Stepwise mutation of a nanobody against a bacterial YCII-related domain-containing protein

The target is a YCII-related domain-containing protein from Bacteria, and the binder is a nanobody. No binding was measured at any point: the structures are computed models, and every effect on affinity is a model's prediction. Residues are numbered sequentially along each chain as shown, not by an antibody numbering scheme.

Target sequence: MPVYVITYEHPNEAGWHEHLGPHIDWLRAQLSDGSLLASGPLTDASQKEALLIINAPDRTVLDTLIRKDPYATEGLIENMVVREWDPIFGAFNEHSSMPG

Starting nanobody: QVQLQESGGGLVQPGGSLRLSCAASGSISGLILVGWYRQPPGKQREWVATIMGNGDIHYADSVKGRFAISRDNAKNTVYLQMNDLKPEDTAVYYCNAESLTSTSWGQGTQVTVSS

A model of the two together, with the target as the first chain:
């Protein structure tokens, strides 16, 4: 099952904080079903950015999950980049093409 | 999962002040956030203020400069100091907490600002 690395910007900080609670609810739902592997802010960026690591069957399922994020429904996400990732070495190895 | 209990609501004249308290049944130091929301009569619930686990504080534009959120970790209590109250601040005020595993809401406390 593919692993996706998603980065995005959220320049509307007031909207970000306003919807943070519902966004955390969405994050916990994805953690509970095993699709979300990691999430957090990119702390060294010159602009406000976040990282998500999501395990999903394909890009269509991934896009459906992201569309349900309150941040997406409120139009707070900008410049989203989605890449497929093979985490062969490190803490995420069990989700790679070469578990072991 | 923490249980939350709000108190401190009441009837106040415009320009007056109230301090709301949100008492938690357990430690608040491990929570991602504690926040205040309000539901005006006949309207949807709206966000008011948040204090993050790291101490960062954020306010809705409509209350900036008039409301102050604070916490006392030793008492497991979060406060909302509301100053310069206006009739549009009339609402049921709810305390909310988010952890890694759960969401908690209090029962609400009524604030009425009437001229």
């Amino acid at each position: 099952m593919p692993v996706y690395v998603i980065t995005y910007e959220h320049p509307n900080e007031a909207g970000w904080h306003e919807h943070l609670g519902p966004h955390i609810d969405w994050l916990r739902a994805q953690l509970s079903d095993g699709s979300l592997l990691a999430s957090g802010p990119l702390t060294d960026a010159s602009q406000k950015e976040a990282l998500l690591i999501i395990n999903a069957p394909d890009r269509t399922v991934l896009d459906t999950l992201i569309r349900k994020d309150p941040y997406a429904t409120e139009g707070l996400i900008e410049n989203m980049v989605v890449r497929e990732w093979d985490p062969i070495f490190g803490a995420f190895n069990e989700h790679s093409s070469m578990p072991g | 999962q923490v249980q939350l209990q709000e108190s401190g609501g009441g009837l106040v004249q415009p320009g007056g002040s109230l301090r709301l308290s949100c008492a938690a049944s357990g430690s608040i130091s491990g929570l991602i956030l504690v926040g205040w929301y309000r539901q005006p009569p006949g309207k949807q619930r709206e966000w008011v203020a948040t204090i993050m686990g790291n101490g960062d504080i954020h306010y809705a534009d409509s209350v900036k400069g008039r409301f102050a959120i604070s916490r006392d970790n030793a008492k497991n209590t979060v406060y909302l100091q509301m100053n310069d109250l206006k009739p549009e601040d009339t609402a049921v005020y709810y305390c909310n907490a988010e952890s890694l595993t759960s969401t908690s809401w209090g029962q609400g406390t009524q604030v009425t600002v009437s001229s």

1. The mutation E98Y replaces an acidic residue in CDR3 of the nanobody with an aromatic one, and predicted affinity rises. Glu98 packs against Gly21 and Ile24 of the target and forms a salt bridge with the target's Arg28, but it also sits close to Asp25, which carries the same negative charge. Tyr98 keeps the packing on Gly21 and Ile24 and gives up both charge interactions. A likely reason is that removing the repulsion from Asp25 is worth more than the lost salt bridge. Tyr98 enters the working design.

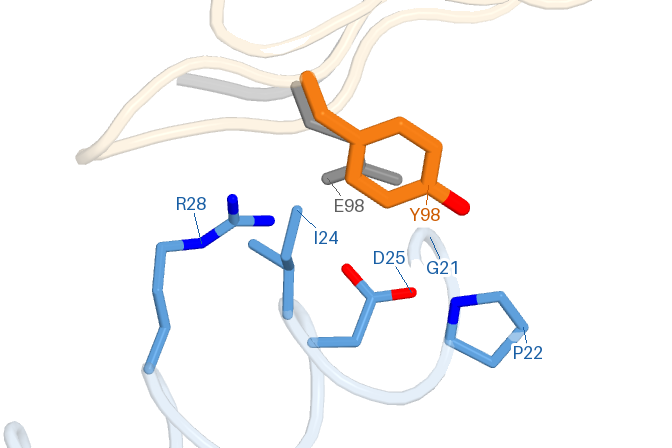
Close-up of E98Y, with the old side chain in gray, the new one in orange and the target's Gly21, Pro22, Ile24, Asp25 and Arg28 in blue. Dashes in these pictures mark polar contacts in a single prediction; the discussion ignores those that don't recur across predictions.

2. Step 2 tests G30N in CDR1, and predicted affinity stays about where it was. Gly30 has no steady contact with the target, and neither does the Asn30 that replaces it. The polar side chain probably finds nothing within reach to bind, which would leave the interface as it was. The working design keeps Gly30.

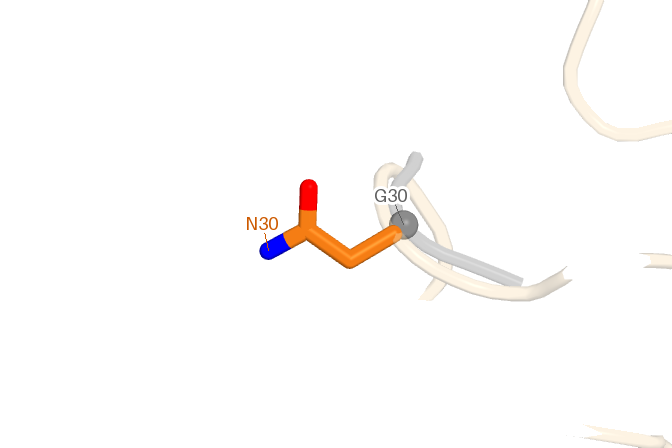
Close-up of G30N, where no target residue is close enough to be drawn.

3. With L33F, also in CDR1, predicted affinity rises sharply. Leu33 packs on the target's Leu20 alone, whereas Phe33 covers Leu20, Gly21 and Ile24. Other binder residues shift as well: Met52 now packs on Trp16 and His17 of the target, and the side chain of Tyr98 gains a hydrogen bond to the backbone of Gly21. Against this, Thr103 loses its hydrogen bond to Asp25. The larger nonpolar ring plausibly helps by covering more of a nonpolar patch, though the changes elsewhere may contribute too. Phe33 is carried forward.

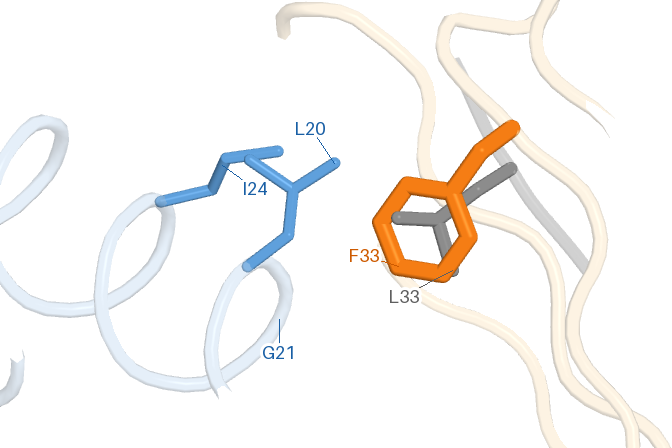
Close-up of L33F with the target's Leu20, Gly21 and Ile24.

4. The mutation S102G, in CDR3, lowers predicted affinity. Ser102 holds the target's Arg28 through a hydrogen bond from its own backbone, and Gly102 still makes that bond. The listed contacts therefore do not explain the loss. Ser102 stays in the working design.

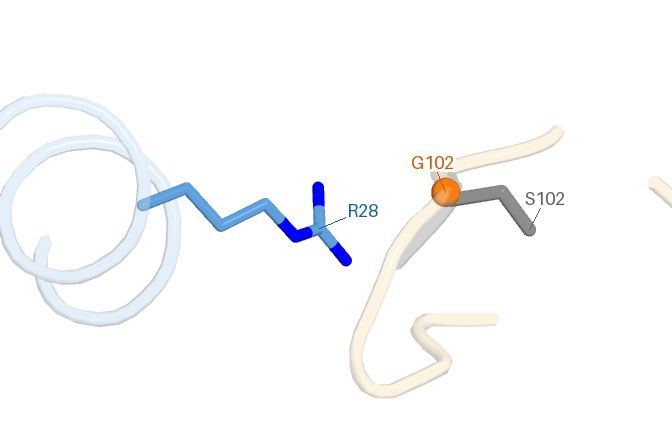
Close-up of S102G with the target's Arg28.

5. I57K puts a positive charge in CDR2, and predicted affinity is essentially unchanged. Ile57 has no steady contact with the target, and Lys57 makes none either. As at position 30, a side chain that does not reach the target has little evident means of altering the interface. Ile57 is retained.

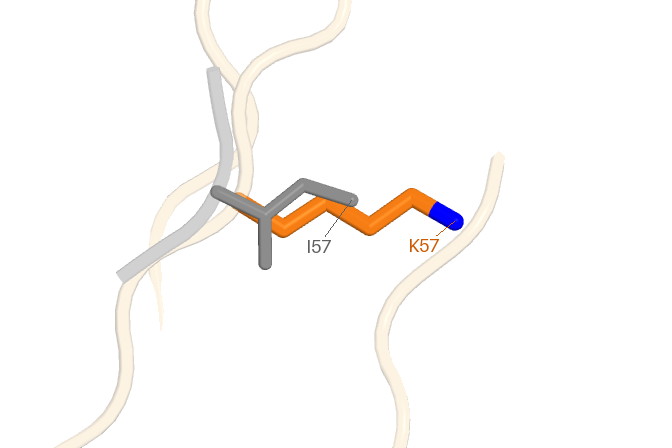
Close-up of I57K, where no target residue is close enough to be drawn.

6. When S99W is introduced in CDR3, predicted affinity falls. Ser99, like Ser102, contacts Arg28 of the target through a backbone hydrogen bond, and this bond survives the change. The much larger Trp99 side chain adds no recorded contact of its own. Its bulk may be a burden here, but the contacts do not show how. The working design keeps Ser99.

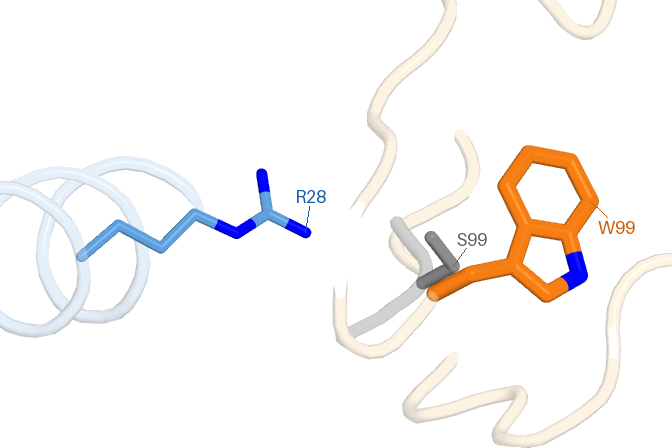
Close-up of S99W with the target's Arg28.

7. F33D returns to the CDR1 position changed in step 3, this time with an acidic side chain, and predicted affinity falls steeply. Phe33 packs on Leu20, Gly21 and Ile24 of the target. With Asp33 the model no longer settles on a reliable placement of the nanobody, so no contacts can be assigned to the new residue. The probable cause is that a negative charge is poorly suited to a nonpolar patch. Phe33 remains.

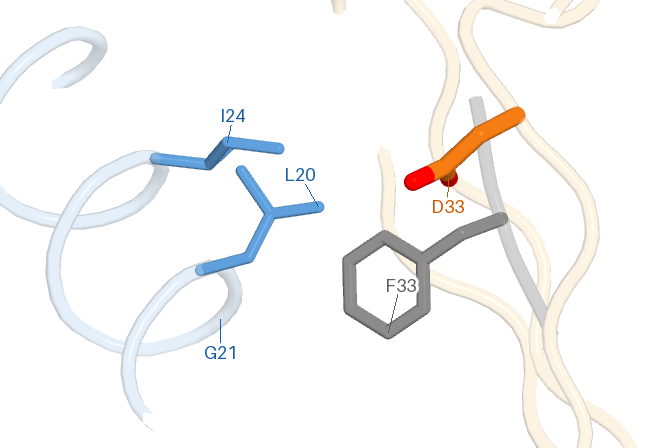
Close-up of F33D with the target's Leu20, Gly21 and Ile24.

8. Y98N exchanges the CDR3 tyrosine for a small polar residue, at a large cost in predicted affinity. In the working design Tyr98 packs on Gly21, Ile24 and Asp25 of the target, and its side chain hydrogen-bonds to Asp25 and to the backbone of Gly21. Asn98 keeps none of this and instead hydrogen-bonds to Arg28, while Thr103 of the nanobody regains a hydrogen bond to Asp25. Asparagine is probably too small and too polar to replace the packing of the aromatic ring. Tyr98 stays.

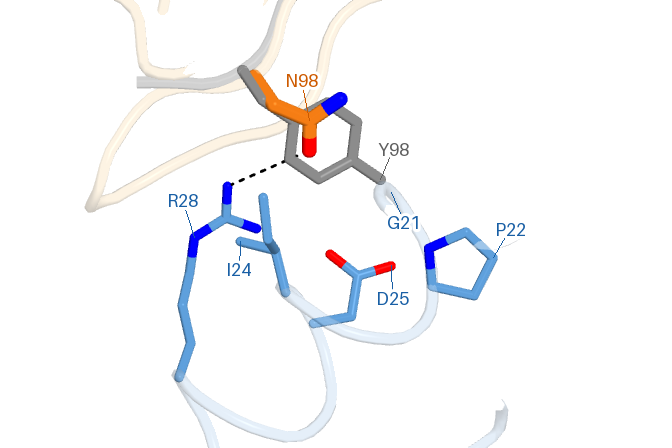
Close-up of Y98N with the target's Gly21, Pro22, Ile24, Asp25 and Arg28.

9. F33Y adds only a hydroxyl group to the CDR1 ring, and predicted affinity falls. Tyr33 packs on the same three target residues as Phe33, Leu20, Gly21 and Ile24, and even gains a hydrogen bond to the backbone of Gly21. An extra hydrogen bond thus does not guarantee a better prediction. One possible reading is that placing a polar group against this nonpolar patch costs more than the new bond returns. The working design keeps Phe33.

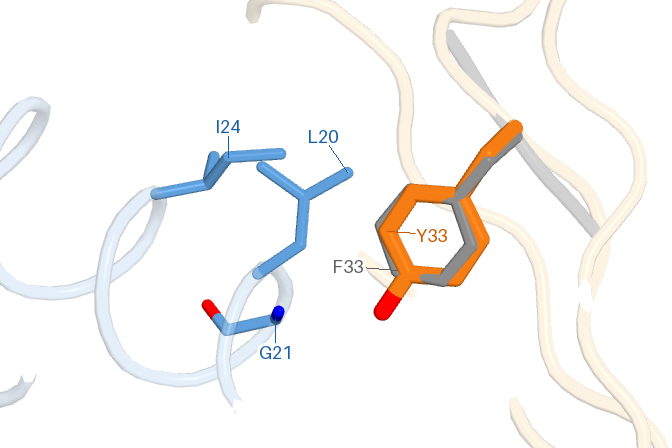
Close-up of F33Y with the target's Leu20, Gly21 and Ile24.

10. Y98M tests a flexible, nonpolar side chain in CDR3, and predicted affinity drops sharply. Met98 still packs on Gly21 and Ile24 of the target, but the packing on Asp25 is gone, as are the hydrogen bonds to Asp25 and to the backbone of Gly21. Since methionine has no hydroxyl group, nonpolar contact alone seems insufficient at this position. Tyr98 is kept.

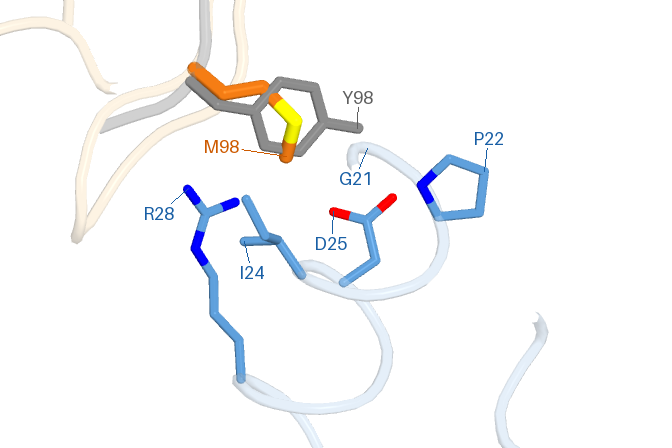
Close-up of Y98M with the target's Gly21, Pro22, Ile24, Asp25 and Arg28.

11. I32F enlarges the CDR1 residue next to Phe33, and predicted affinity falls by a wide margin. Ile32 packs on the target's Ile24, and Phe32 does the same. The one recorded loss lies elsewhere, where Met52 of the nanobody no longer packs on Trp16. The bulkier ring may disturb its surroundings, although a single lost contact is thin evidence for so large a fall. Ile32 stays in place.

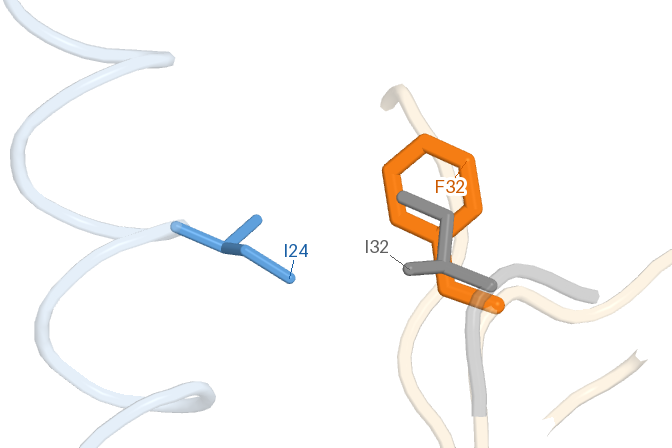
Close-up of I32F with the target's Ile24.

12. H58G strips the side chain from a CDR2 residue, and predicted affinity rises. His58 packs on the target's His17 and hydrogen-bonds to it; Gly58 makes only marginal contact there. Meanwhile, Tyr98 of the nanobody adds packing on Arg28 to its existing contacts. The improvement despite a lost hydrogen bond suggests that the histidine side chain was contributing little or carried a cost, but the contacts do not say which. Gly58 joins the working design.

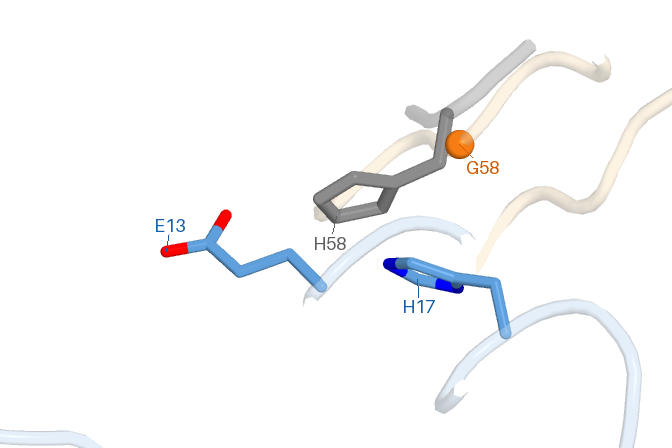
Close-up of H58G with the target's Glu13 and His17.

13. Y98K places a positive charge in CDR3, and predicted affinity falls heavily. Lys98 retains packing on Gly21 and Ile24 and forms a salt bridge with Asp25 of the target, yet it lies close to the like-charged Arg28 and loses both of tyrosine's hydrogen bonds. Elsewhere in the nanobody, Thr50 gains a hydrogen bond to the backbone of His17, while Leu100 loses its backbone hydrogen bond to Arg28. Repulsion from Arg28 probably offsets much of what the salt bridge offers. Tyr98 is retained.

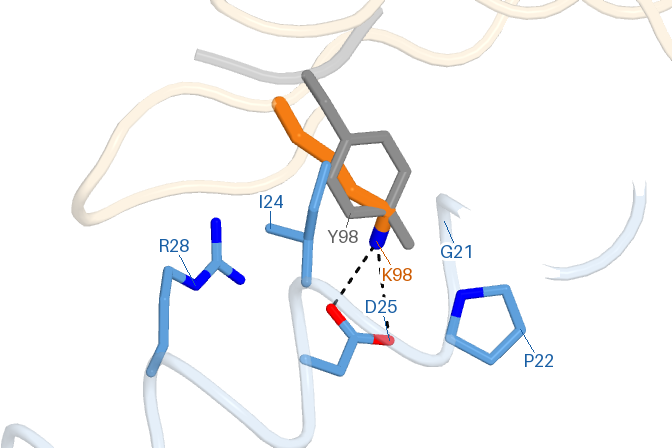
Close-up of Y98K with the target's Gly21, Pro22, Ile24, Asp25 and Arg28.

14. Y98H tries a smaller aromatic ring at the same CDR3 position, and again predicted affinity falls far. His98 preserves the hydrogen bond to the backbone of Gly21 and the packing on Gly21 and Ile24. It loses the hydrogen bond to Asp25 and the packing on Asp25 and Arg28, though Thr103 picks up a hydrogen bond to Asp25. The smaller ring likely covers too little of the target to match tyrosine. The working design is unchanged.

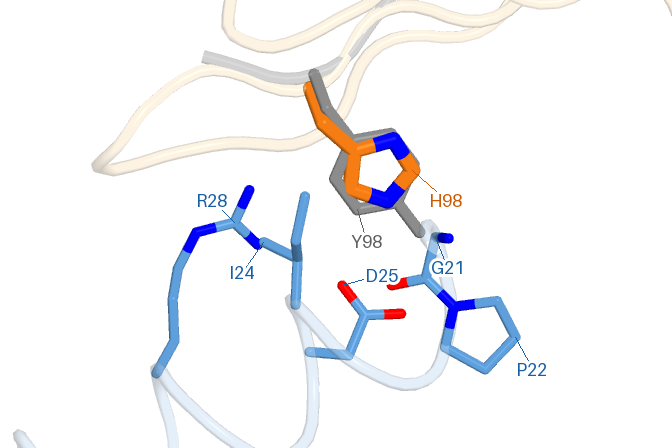
Close-up of Y98H with the target's Gly21, Pro22, Ile24, Asp25 and Arg28.

15. D56E lengthens an acidic side chain in CDR2, with predicted affinity about level. Asp56 forms a salt bridge with the target's Lys48, and Glu56 keeps it. The longer residue also packs on His17 and hydrogen-bonds to it, but comes close to Glu13, which has the same charge. These gains and that repulsion may roughly cancel. Asp56 is kept.

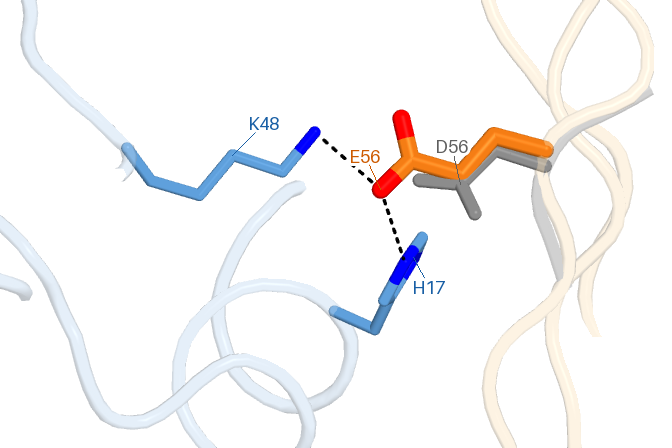
Close-up of D56E with the target's His17 and Lys48.

16. I32F is tried again in CDR1, now with Gly58 present, and predicted affinity falls, though less severely than in step 11. Both Ile32 and Phe32 pack on Ile24 of the target, and no other contact changes. The larger ring therefore brings no visible gain, and the contacts do not account for the loss. Ile32 remains.

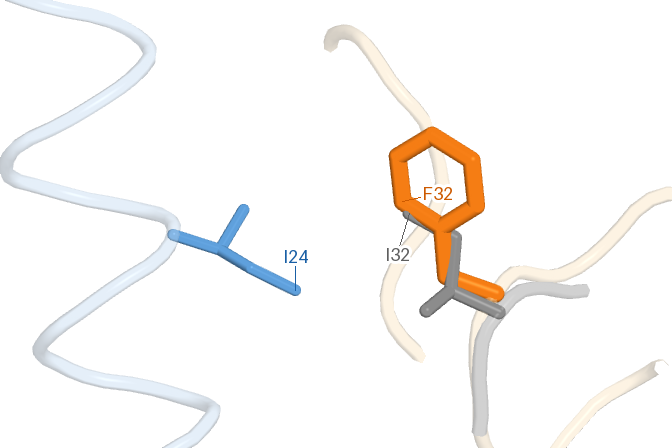
Close-up of I32F in the later working design, with the target's Ile24.

17. M52F swaps a flexible nonpolar side chain in CDR2 for a rigid aromatic one, and predicted affinity falls steeply. Phe52 packs on the same target residues as Met52: Trp16, His17 and Leu20. The losses are at its neighbors, since Thr50 no longer packs on His17 and Tyr98 loses its hydrogen bonds to Asp25 and to the backbone of Gly21. The stiffer ring may fit less well among the surrounding contacts. Met52 stays.

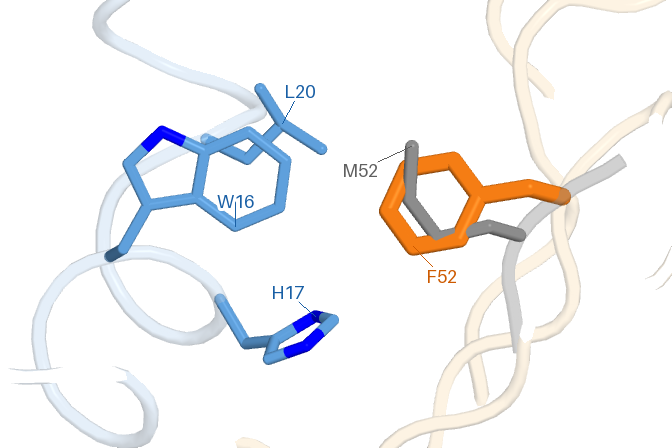
Close-up of M52F with the target's Trp16, His17 and Leu20.

The best design is therefore the one reached at step 12, which carries L33F+H58G+E98Y. Its predicted affinity is far above that of the starting nanobody, and the model places its interface with confidence.

Final nanobody: QVQLQESGGGLVQPGGSLRLSCAASGSISGLIFVGWYRQPPGKQREWVATIMGNGDIGYADSVKGRFAISRDNAKNTVYLQMNDLKPEDTAVYYCNAYSLTSTSWGQGTQVTVSS

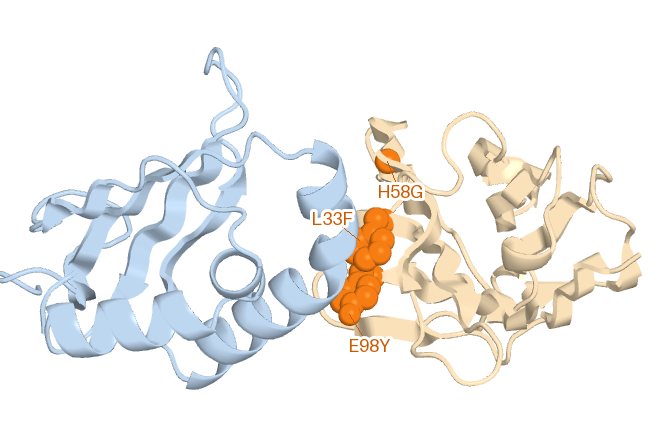
The whole final complex, with the target in pale blue, the nanobody in pale orange and the side chains that differ from the start shown as orange spheres.

Taken together, the predictions favor a binder that covers the nonpolar patch of Leu20, Gly21 and Ile24 while respecting the charges of Asp25 and Arg28 beside it. Two nanobody positions carry most of what was learned. Position 33 calls for a large, wholly nonpolar ring: phenylalanine is predicted to outperform leucine, tyrosine and, most clearly, aspartate. Position 98 calls for tyrosine, which combines packing with hydrogen bonds to Asp25 and the backbone of Gly21. Glutamate, asparagine, methionine, lysine and histidine all fare worse there, and the two charged residues each meet a like charge on the target.

Around these, the predictions favor isoleucine over phenylalanine at 32 and methionine over phenylalanine at 52, so added aromatic bulk is not a general remedy. Glycine is preferred to histidine at 58, for reasons the contacts leave open. Serine is preferred at 99 and 102, where its backbone holds Arg28, but only one replacement was tried at each. At 56, either acidic residue keeps the salt bridge with Lys48. Positions 30 and 57 do not touch the target, and the single mutation tried at each changes little. What to avoid is a charge against the nonpolar patch, a like charge beside Asp25 or Arg28, and bulk that adds no contact.